# Fitting a minibinder to 3-oxoacyl-ACP reductase

How can one small protein satisfy backbone hydrogen bonds, cover hydrophobic side chains and accommodate acidic groups all at once? This site on 3-oxoacyl-ACP reductase from Verrucomicrobiota poses that problem with a strand flanked by helices. All structures and binding effects described here are computed predictions, not laboratory measurements.

Target sequence: MINISSVIGLIGNAGQANYAASKAGLIGLTKSLAREFASRSVTVNAIAPGFIVTDMTDALSDELKDGIKSKIPLGELGEVDDISNAVEYLAGSGGKYITGQVLTVDGGMVI

Starting binder sequence: GRAEAAAAIMARVRELMEQILARLRERGLDPRDLPSAIVFFVRNPDFRIIVIMTPGGHVEIFDEPPDDEESLEEIAEAVRRAFQ

Folding the sequences together gives this model.
Amino acid sequence: MINISSVIGLIGNAGQANYAASKAGLIGLTKSLAREFASRSVTVNAIAPGFIVTDMTDALSDELKDGIKSKIPLGELGEVDDISNAVEYLAGSGGKYITGQVLTVDGGMVI
Amino acid sequence: GRAEAAAAIMARVRELMEQILARLRERGLDPRDLPSAIVFFVRNPDFRIIVIMTPGGHVEIFDEPPDDEESLEEIAEAVRRAFQ
Repeated sequence: MINISSVIGLIGNAGQANYAASKAGLIGLTKSLAREFASRSVTVNAIAPGFIVTDMTDALSDELKDGIKSKIPLGELGEVDDISNAVEYLAGSGGKYITGQVLTVDGGMVI
Repeated sequence: GRAEAAAAIMARVRELMEQILARLRERGLDPRDLPSAIVFFVRNPDFRIIVIMTPGGHVEIFDEPPDDEESLEEIAEAVRRAFQ
């Protein structure tokens, strides 16, 4: 049996004060590094992924996946391309004036 | 227990990072050529996992306890080292 707790580790736990405090720390780290590396013309941004389906997560039951989907406002599990598209945008030509930002890519799960 | 759960979560995070890199390569994007660092923040109730993707395709993973100033400075130093 695949360990369900390991899959939950990828989905970020919404709605708790602990999450809010950890997000503030991530924001601070991202901004500090962005300021430090700006003189090298290097952008620094953060991505906070939600629940993303991978080859390992395909073994999860449909019941478990449906339970997770019910917590996602957009109604669907994320796919690897949902994250790779965000990386391409931030790191590529579209993101050359974007630095110090945290982008949550979670289908609205943590709003 | 906790050690087994942490190892399983790290394996899932590594798989996700590998698949992201594979998709970027399929698009003709080489992370080594990008003038950008991307910090992934993956968490659950018991763990905070920070993954850093830097120029040169370096991926470093930190299995850190709850966020504090010392842990954040250690992560910042790892990013600085990756840009040397």

The 84-residue binder pairs its first strand with the target's backbone at Thr43, Asn45 and Ile47. Its first helix lies against target residues including Met56 and Val80 through Glu88, while its second meets target Leu29 through Phe37. Each candidate is made from the best design so far and compared with it.

## Arg12Glu

Arg12, in the binder's first helix, hydrogen-bonds to target Ser6 and rests against Met56. What does reversing its charge do?

Predicted binding is about the same, and the change is not kept. Glutamate loses Ser6 but retains Met56, suggesting that the hydrogen bond contributes little.

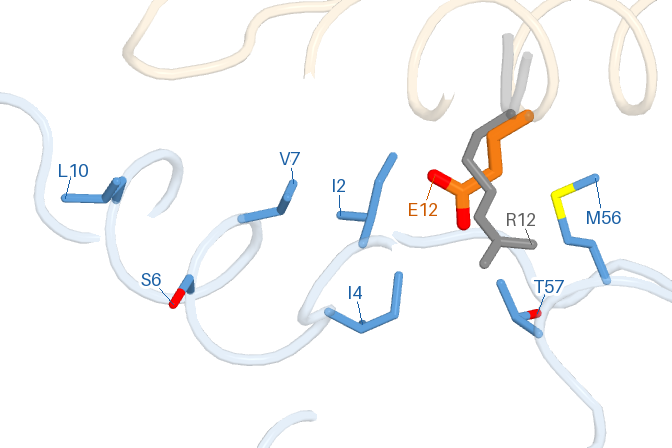
Arg12Glu near target Ser6 and Met56, with the old side chain gray, the new one orange and target residues blue. The close-ups each come from a single predicted structure, whose polar contacts are dashed; the text follows the consensus of the predictions, so the two can differ.

## Glu15Asn/Pro45Asn/Ile75Val

Binder Glu15 touches target Met56 near the similarly charged Asp55, loop residue Pro45 meets target Asn13, and second-helix Ile75 meets target Leu29. How do two asparagines and a valine compare?

They leave predicted binding essentially unchanged and are set aside. The packing partners all remain, and removing the like-charge pairing brings no evident benefit in this combination.

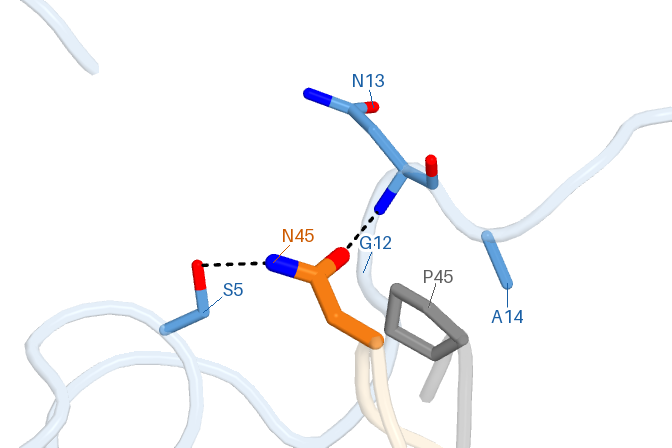
Pro45Asn beside target Gly12, Asn13 and Ala14.

## Ile9Tyr/Leu16Ala/Arg27Ser

Along the binder's first helix, Ile9 touches target Ser6 and Gly9, and Leu16 touches target Ile52. Binder Arg27 forms salt bridges with target Asp81 and Glu88 and hydrogen bonds with Ser84 and Asn85. What happens when all three change?

The candidate is a far poorer predicted binder, with no reliable placement on the target. Serine cannot replace arginine's reach or charge, though the bulkier tyrosine or smaller alanine could also be responsible.

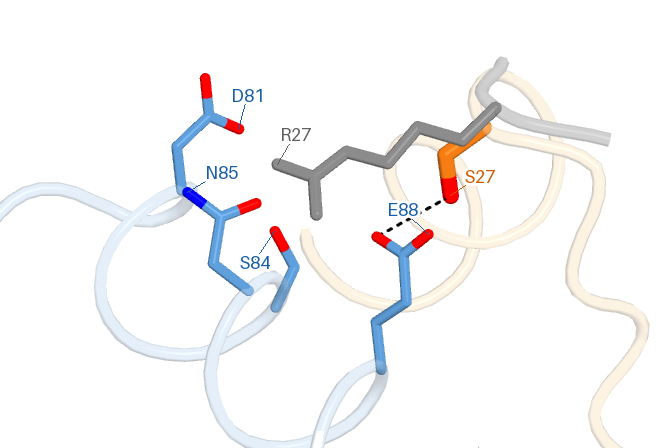
Arg27Ser with target Asp81, Ser84, Asn85 and Glu88.

## Arg27Tyr/Ser36Pro/Arg43Pro

Binder Arg27 bridges the same acidic patch. In the binder's first strand, Ser36 hydrogen-bonds to target Thr43 and touches Ala91, while Arg43 meets target Tyr19. What follows from a tyrosine and two prolines?

Predicted binding is much weaker, and the bound arrangement is uncertain. Proline lacks a backbone NH and may distort the strand, while tyrosine cannot form salt bridges. These effects cannot be separated here.

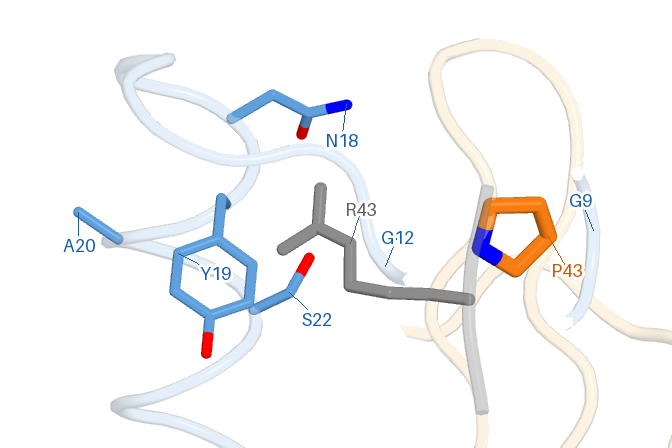
Arg43Pro, laid onto the earlier design's pose, near target Tyr19 and Ser22.

## Leu34Ile/Phe41Tyr/Val79Trp

Binder loop residue Leu34 touches target Ala91, and second-helix Val79 meets target Leu33 and Phe37. Binder Phe41 pairs its backbone with target Ile47 and lies against Ser22 and Leu26. How does the site respond to altered branching and larger side chains?

This is a poorer predicted binder, whose contacts cannot be assigned with confidence. Crowding by tryptophan is one possible cause.

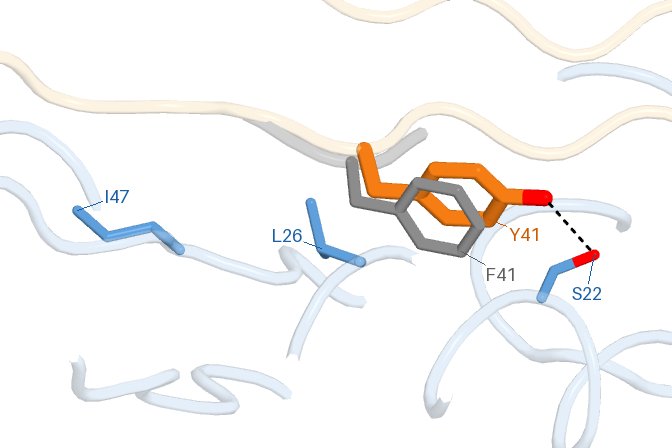
Phe41Tyr with target Ser22, Leu26 and Ile47.

## Ile9Leu/Val39Ile/Phe40Val

Binder Ile9 meets target Ser6 and Gly9. On the binder's strand, Val39 pairs with target Asn45 and Ile47 and touches Ala46, while Phe40 covers target Ile47, Ile83 and Val87. What comes of exchanging these for other hydrophobic residues?

Predicted binding weakens, and no dependable pose emerges. Valine at position 40 may be too small to span the surface that the ring covers.

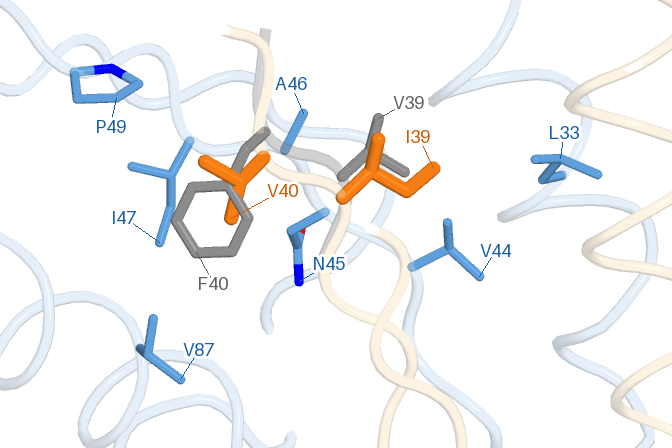
Val39Ile/Phe40Val near target Asn45, Ala46, Ile47 and Val87.

## Arg12Pro/Arg27Gln/Ile75Lys

In the binder's helices, Arg12 contacts target Ser6 and Met56, Arg27 bridges target Asp81 and Glu88, and Ile75 touches target Leu29. How do proline, glutamine and lysine fare?

The result is a much poorer predicted binder with an unresolved position. Each change offers a plausible reason: proline can break a helix, glutamine lacks positive charge, and lysine brings charge to a hydrophobic contact.

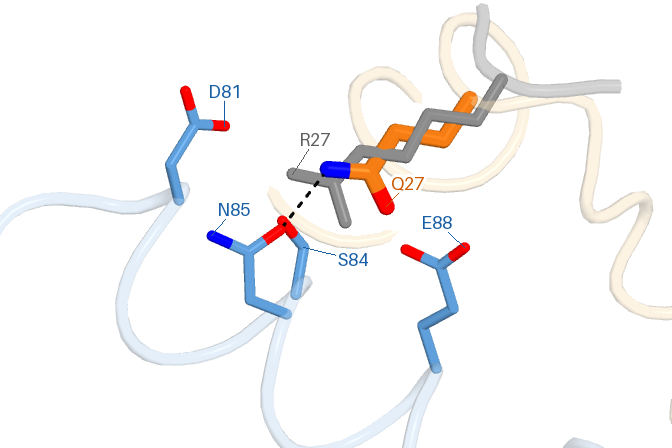
Arg27Gln beside target Asp81, Ser84, Asn85 and Glu88.

## Gln19Phe/Phe41Ala/Val79Phe

Binder Gln19 meets target Thr54 and Val80, binder Phe41 meets target Ser22 and Leu26, and binder Val79 meets target Leu33 and Phe37. What if both helices gain a ring while the strand loses one?

Predicted binding is far weaker, leaving no trustworthy contacts to inspect. As with the earlier tryptophan, a ring at position 79 may be too large, but the other changes could matter too.

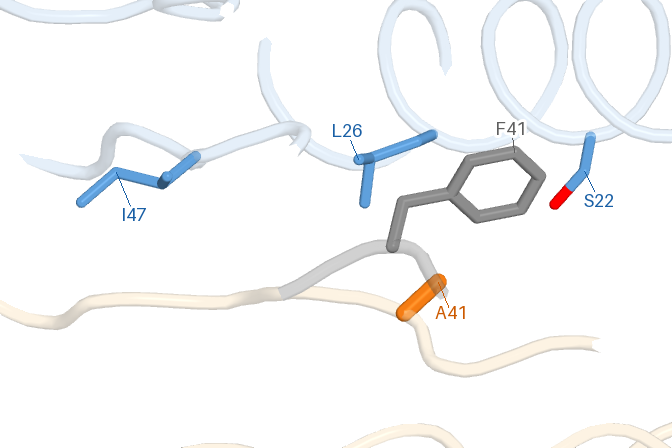
Phe41Ala near target Ser22, Leu26 and Ile47.

## Val42Phe

Val42, on the binder's first strand, touches target Leu10 and Pro49. What does an aromatic side chain do here?

It makes a better predicted binder, which replaces the starting sequence as the best design so far. Phe42 keeps the Pro49 contact and loses Leu10. Aromatic faces often pack well against proline rings, which may explain the gain.

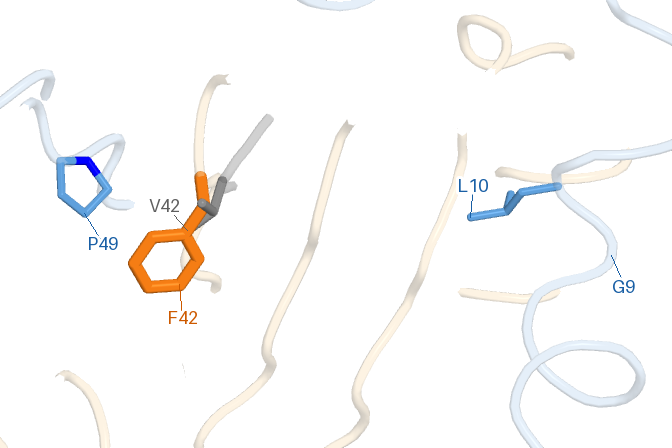
Val42Phe with target Gly9, Leu10 and Pro49.

## Val39Ile/Asn44Gln/Glu74Arg

Binder Val39 pairs with the target strand and touches its Ala46. Binder Asn44, on the first strand, and Glu74, on the second helix, currently have no steady target partners. What is the effect of changing them together?

Predicted binding is stronger, and all three changes are carried forward. Ile39 preserves valine's contacts, Gln44 grazes target Ser6 and Leu10, and Arg74 makes no steady contact. Binder Phe41 now reaches target Tyr19, and binder Pro66 reaches target Ser22. The fit may be closer, though no single change can take the credit.

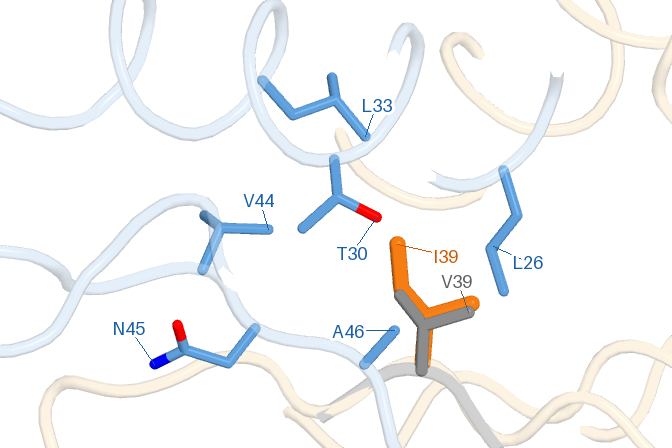
Val39Ile near target Leu26, Leu33, Asn45 and Ala46.

## Ala11Glu/Arg12Glu/Ala37Val

In the binder's first helix, Ala11 has no steady partner and Arg12 touches target Met56. Binder Ala37 pairs with target Thr43 and Asn45 and touches Val44. How do two glutamates and a larger strand residue perform?

The candidate is a better predicted binder and becomes the best design so far. Glu12 and Val37 keep those contacts, Glu11 gains no steady one, and binder Glu15 is no longer close to target Asp55. Valine's preference for strands may help. Arg12Glu alone made little difference earlier, which hints that its companions matter more.

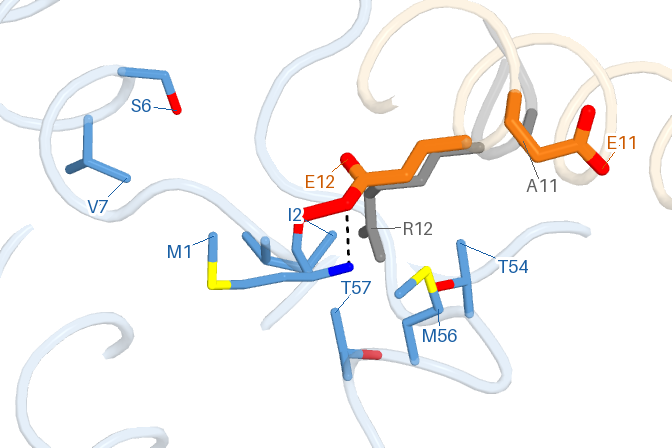
Ala11Glu/Arg12Glu near target Ser6, Thr54 and Met56.

## Ala3Glu/Ser36Ala/His58Arg

Binder Ser36 hydrogen-bonds to target Thr43 and touches Ala91. Ala3 in the binder's first helix and His58 in its third strand lack steady target contacts. Does changing these three matter?

Predicted binding stays about level, so the changes are dropped. Ala36 keeps Ala91 but loses the hydrogen bond, and neither new charge finds a target partner. The serine hydroxyl appears dispensable.

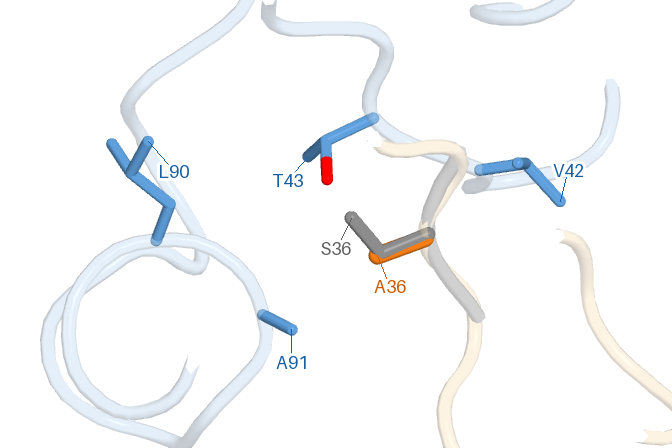
Ser36Ala beside target Thr43 and Ala91.

## Leu29Pro/Pro35Arg/Ala76Val

In a binder loop, Leu29 touches target Glu88 and Pro35 makes a backbone hydrogen bond with target Thr43. Second-helix Ala76 only brushes the target's Leu29 and Leu33. What happens when the loop's prolines change and the alanine grows?

Predicted binding is weaker, and the candidate is discarded. Both loop contacts survive, Arg35 adds a hydrogen bond to the backbone of target Arg40, and Val76 settles against target Leu33. However, binder Pro66 and Asp67 lose contacts around target Ala21 and Ser22. Those losses, or an altered loop shape, may outweigh the additions.

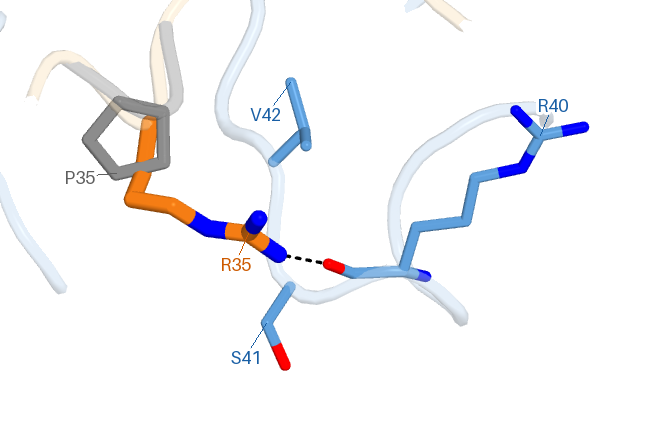
Pro35Arg with target Arg40, Ser41 and Val42.

## Ile39Leu/Ile75Thr/Phe83His

Binder Ile39 pairs with the target strand and touches its Ala46. On the binder's second helix, Ile75 meets target Leu29, and Phe83 meets target Phe37 and Val42. How do a leucine and two more polar side chains compare?

They give a poorer predicted binder and are not kept. All three retain their partners, although binder Arg48, Pro66 and Asp67 lose contacts. Threonine and histidine may cover the hydrophobic surface less well, and leucine favors strands less than isoleucine does.

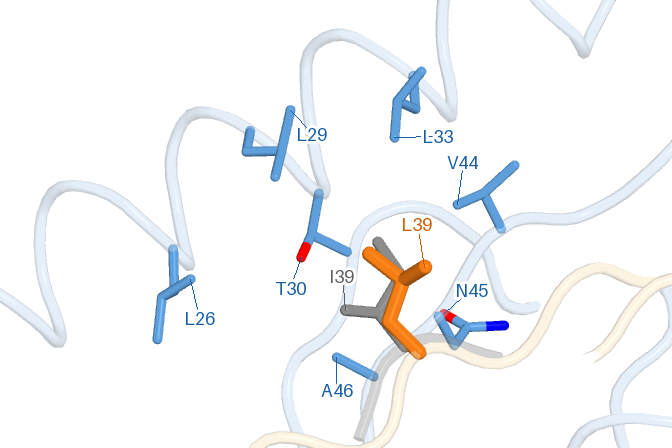
Ile39Leu near target Leu26, Leu29, Leu33 and Ala46.

## Ile9Leu/Phe41Glu/Leu72Asp

Binder Ile9 now lacks a steady partner, Phe41 lies against target Tyr19, Ser22 and Leu26, and second-helix Leu72 touches target Leu29. What results from a leucine and two acidic residues?

Predicted binding is stronger, and the changes are adopted. Glu41 keeps target Leu26 and the backbone bond to Ile47, Asp72 still touches target Leu29, and Leu9 has no steady contact. Binder Leu16 gains target Val80, binder Ile38 trades target Leu90 for Val87, and binder Glu15 again approaches target Asp55. Neither new acid forms a salt bridge with the target, and the contacts do not readily explain the gain.

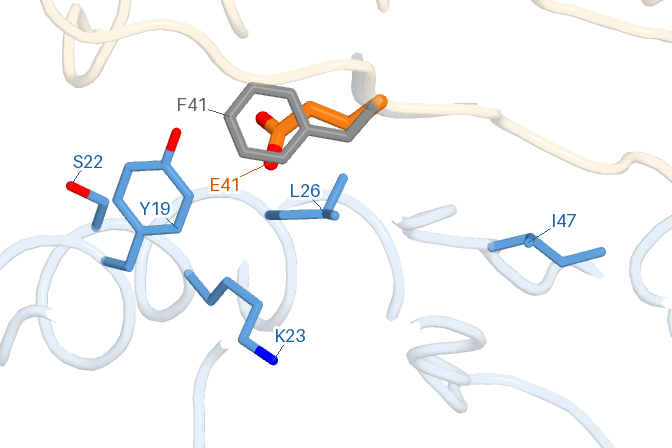
Phe41Glu with target Tyr19, Ser22, Lys23, Leu26 and Ile47.

## Glu4Ala

Glu4, near the start of the binder's first helix, has no steady contact with the target. What does removing its charge do?

The candidate is a comparable predicted binder, so glutamate stays. Alanine makes no steady contact either, consistent with a position outside the interface.

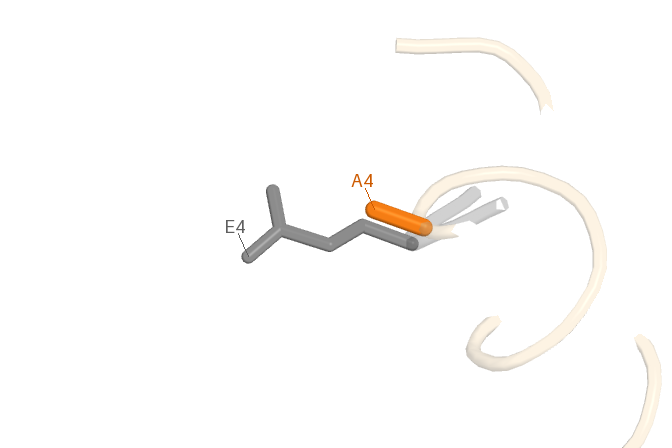
Glu4Ala, with no target residue close enough to be drawn.

## Ile20Val

Binder Ile20, in the first helix, rests on target Ile83 and Ser84. How does a side chain one carbon smaller behave?

Predicted binding hardly moves, and isoleucine is retained. Valine reaches the same residues, so the extra carbon seems to add little.

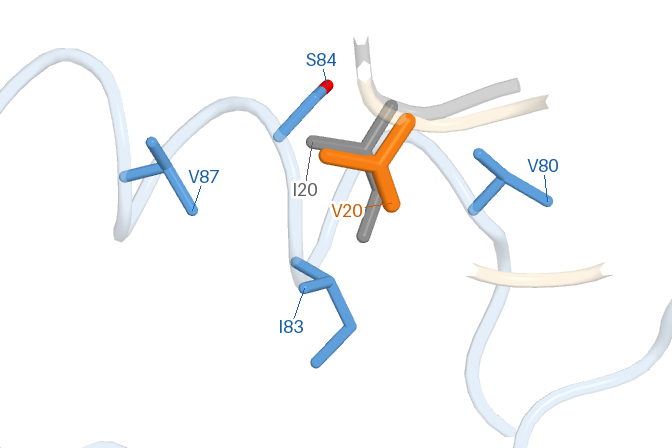
Ile20Val beside target Val80, Ile83, Ser84 and Val87.

## Leu24Ile/Phe42Tyr/Arg43Ala

Binder Leu24, in the first helix, touches target Val87 and Glu88. On the binder's strand, Phe42 meets target Pro49, and Arg43 now hydrogen-bonds to the backbone and side chain of target Ser22. What follows from replacing all three?

This candidate is a poorer predicted binder and is set aside. Ile24 loses Glu88, Tyr42 keeps Pro49, and Ala43 only skims Ser22. Binder Glu41 gains a hydrogen bond to that serine, but binder Asp67 and Ala76 lose packing. Losing arginine's hydrogen bonds is a plausible cause, though it is not isolated.

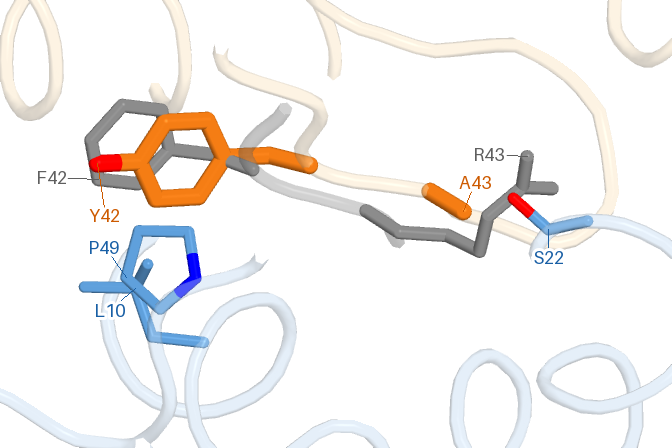
Phe42Tyr/Arg43Ala with target Leu10, Ser22 and Pro49.

## What the target wants from a binder

The overall best design combines Ile9Leu/Ala11Glu/Arg12Glu/Ala37Val/Val39Ile/Phe41Glu/Val42Phe/Asn44Gln/Leu72Asp/Glu74Arg. It is a far better predicted binder than the start, and its interface is modelled with confidence.

Final binder sequence: GRAEAAAALMEEVRELMEQILARLRERGLDPRDLPSVIIFEFRQPDFRIIVIMTPGGHVEIFDEPPDDEESDERIAEAVRRAFQ

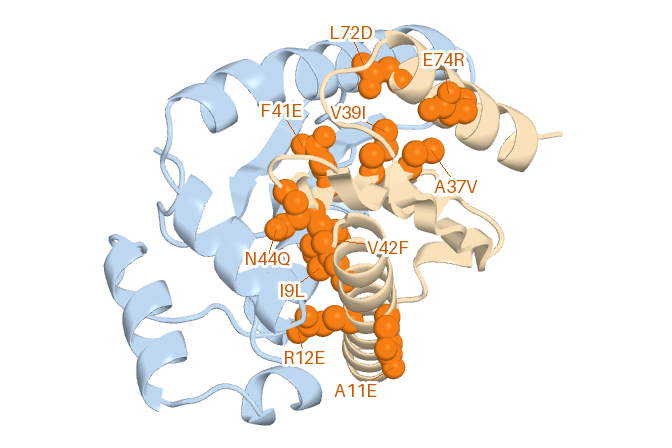
The whole final complex, with the target pale blue, the binder pale orange and side chains that differ from the start shown as orange spheres.

The predictions favor a binder strand whose backbone pairs with target Thr43, Asn45 and Ile47. That strand carries branched hydrophobic residues at 37 to 39 and phenylalanines at 40 and 42. Phe42, against target Pro49, is the only gain traced to a single change. Binder position 41 need not be aromatic, and Arg43 supplies hydrogen bonds to target Ser22.

On the binder's first helix, the favored pattern is hydrophobic packing from positions 16, 20 and 24, with Arg23 and Arg27 facing the acidic patch of target Asp81 and Glu88. On its second helix, Ile75, Val79 and Phe83 cover target Leu29, Leu33 and Phe37, while Arg80 pairs with target Glu36.

The predictions argue against replacing binder Arg27 or Arg43, shrinking Phe40, placing rings at 79, making 75 and 83 polar, or adding prolines to the contacting helix, loop or strand. Each of these warnings comes from changes made in groups, so the blame on any one position remains an inference.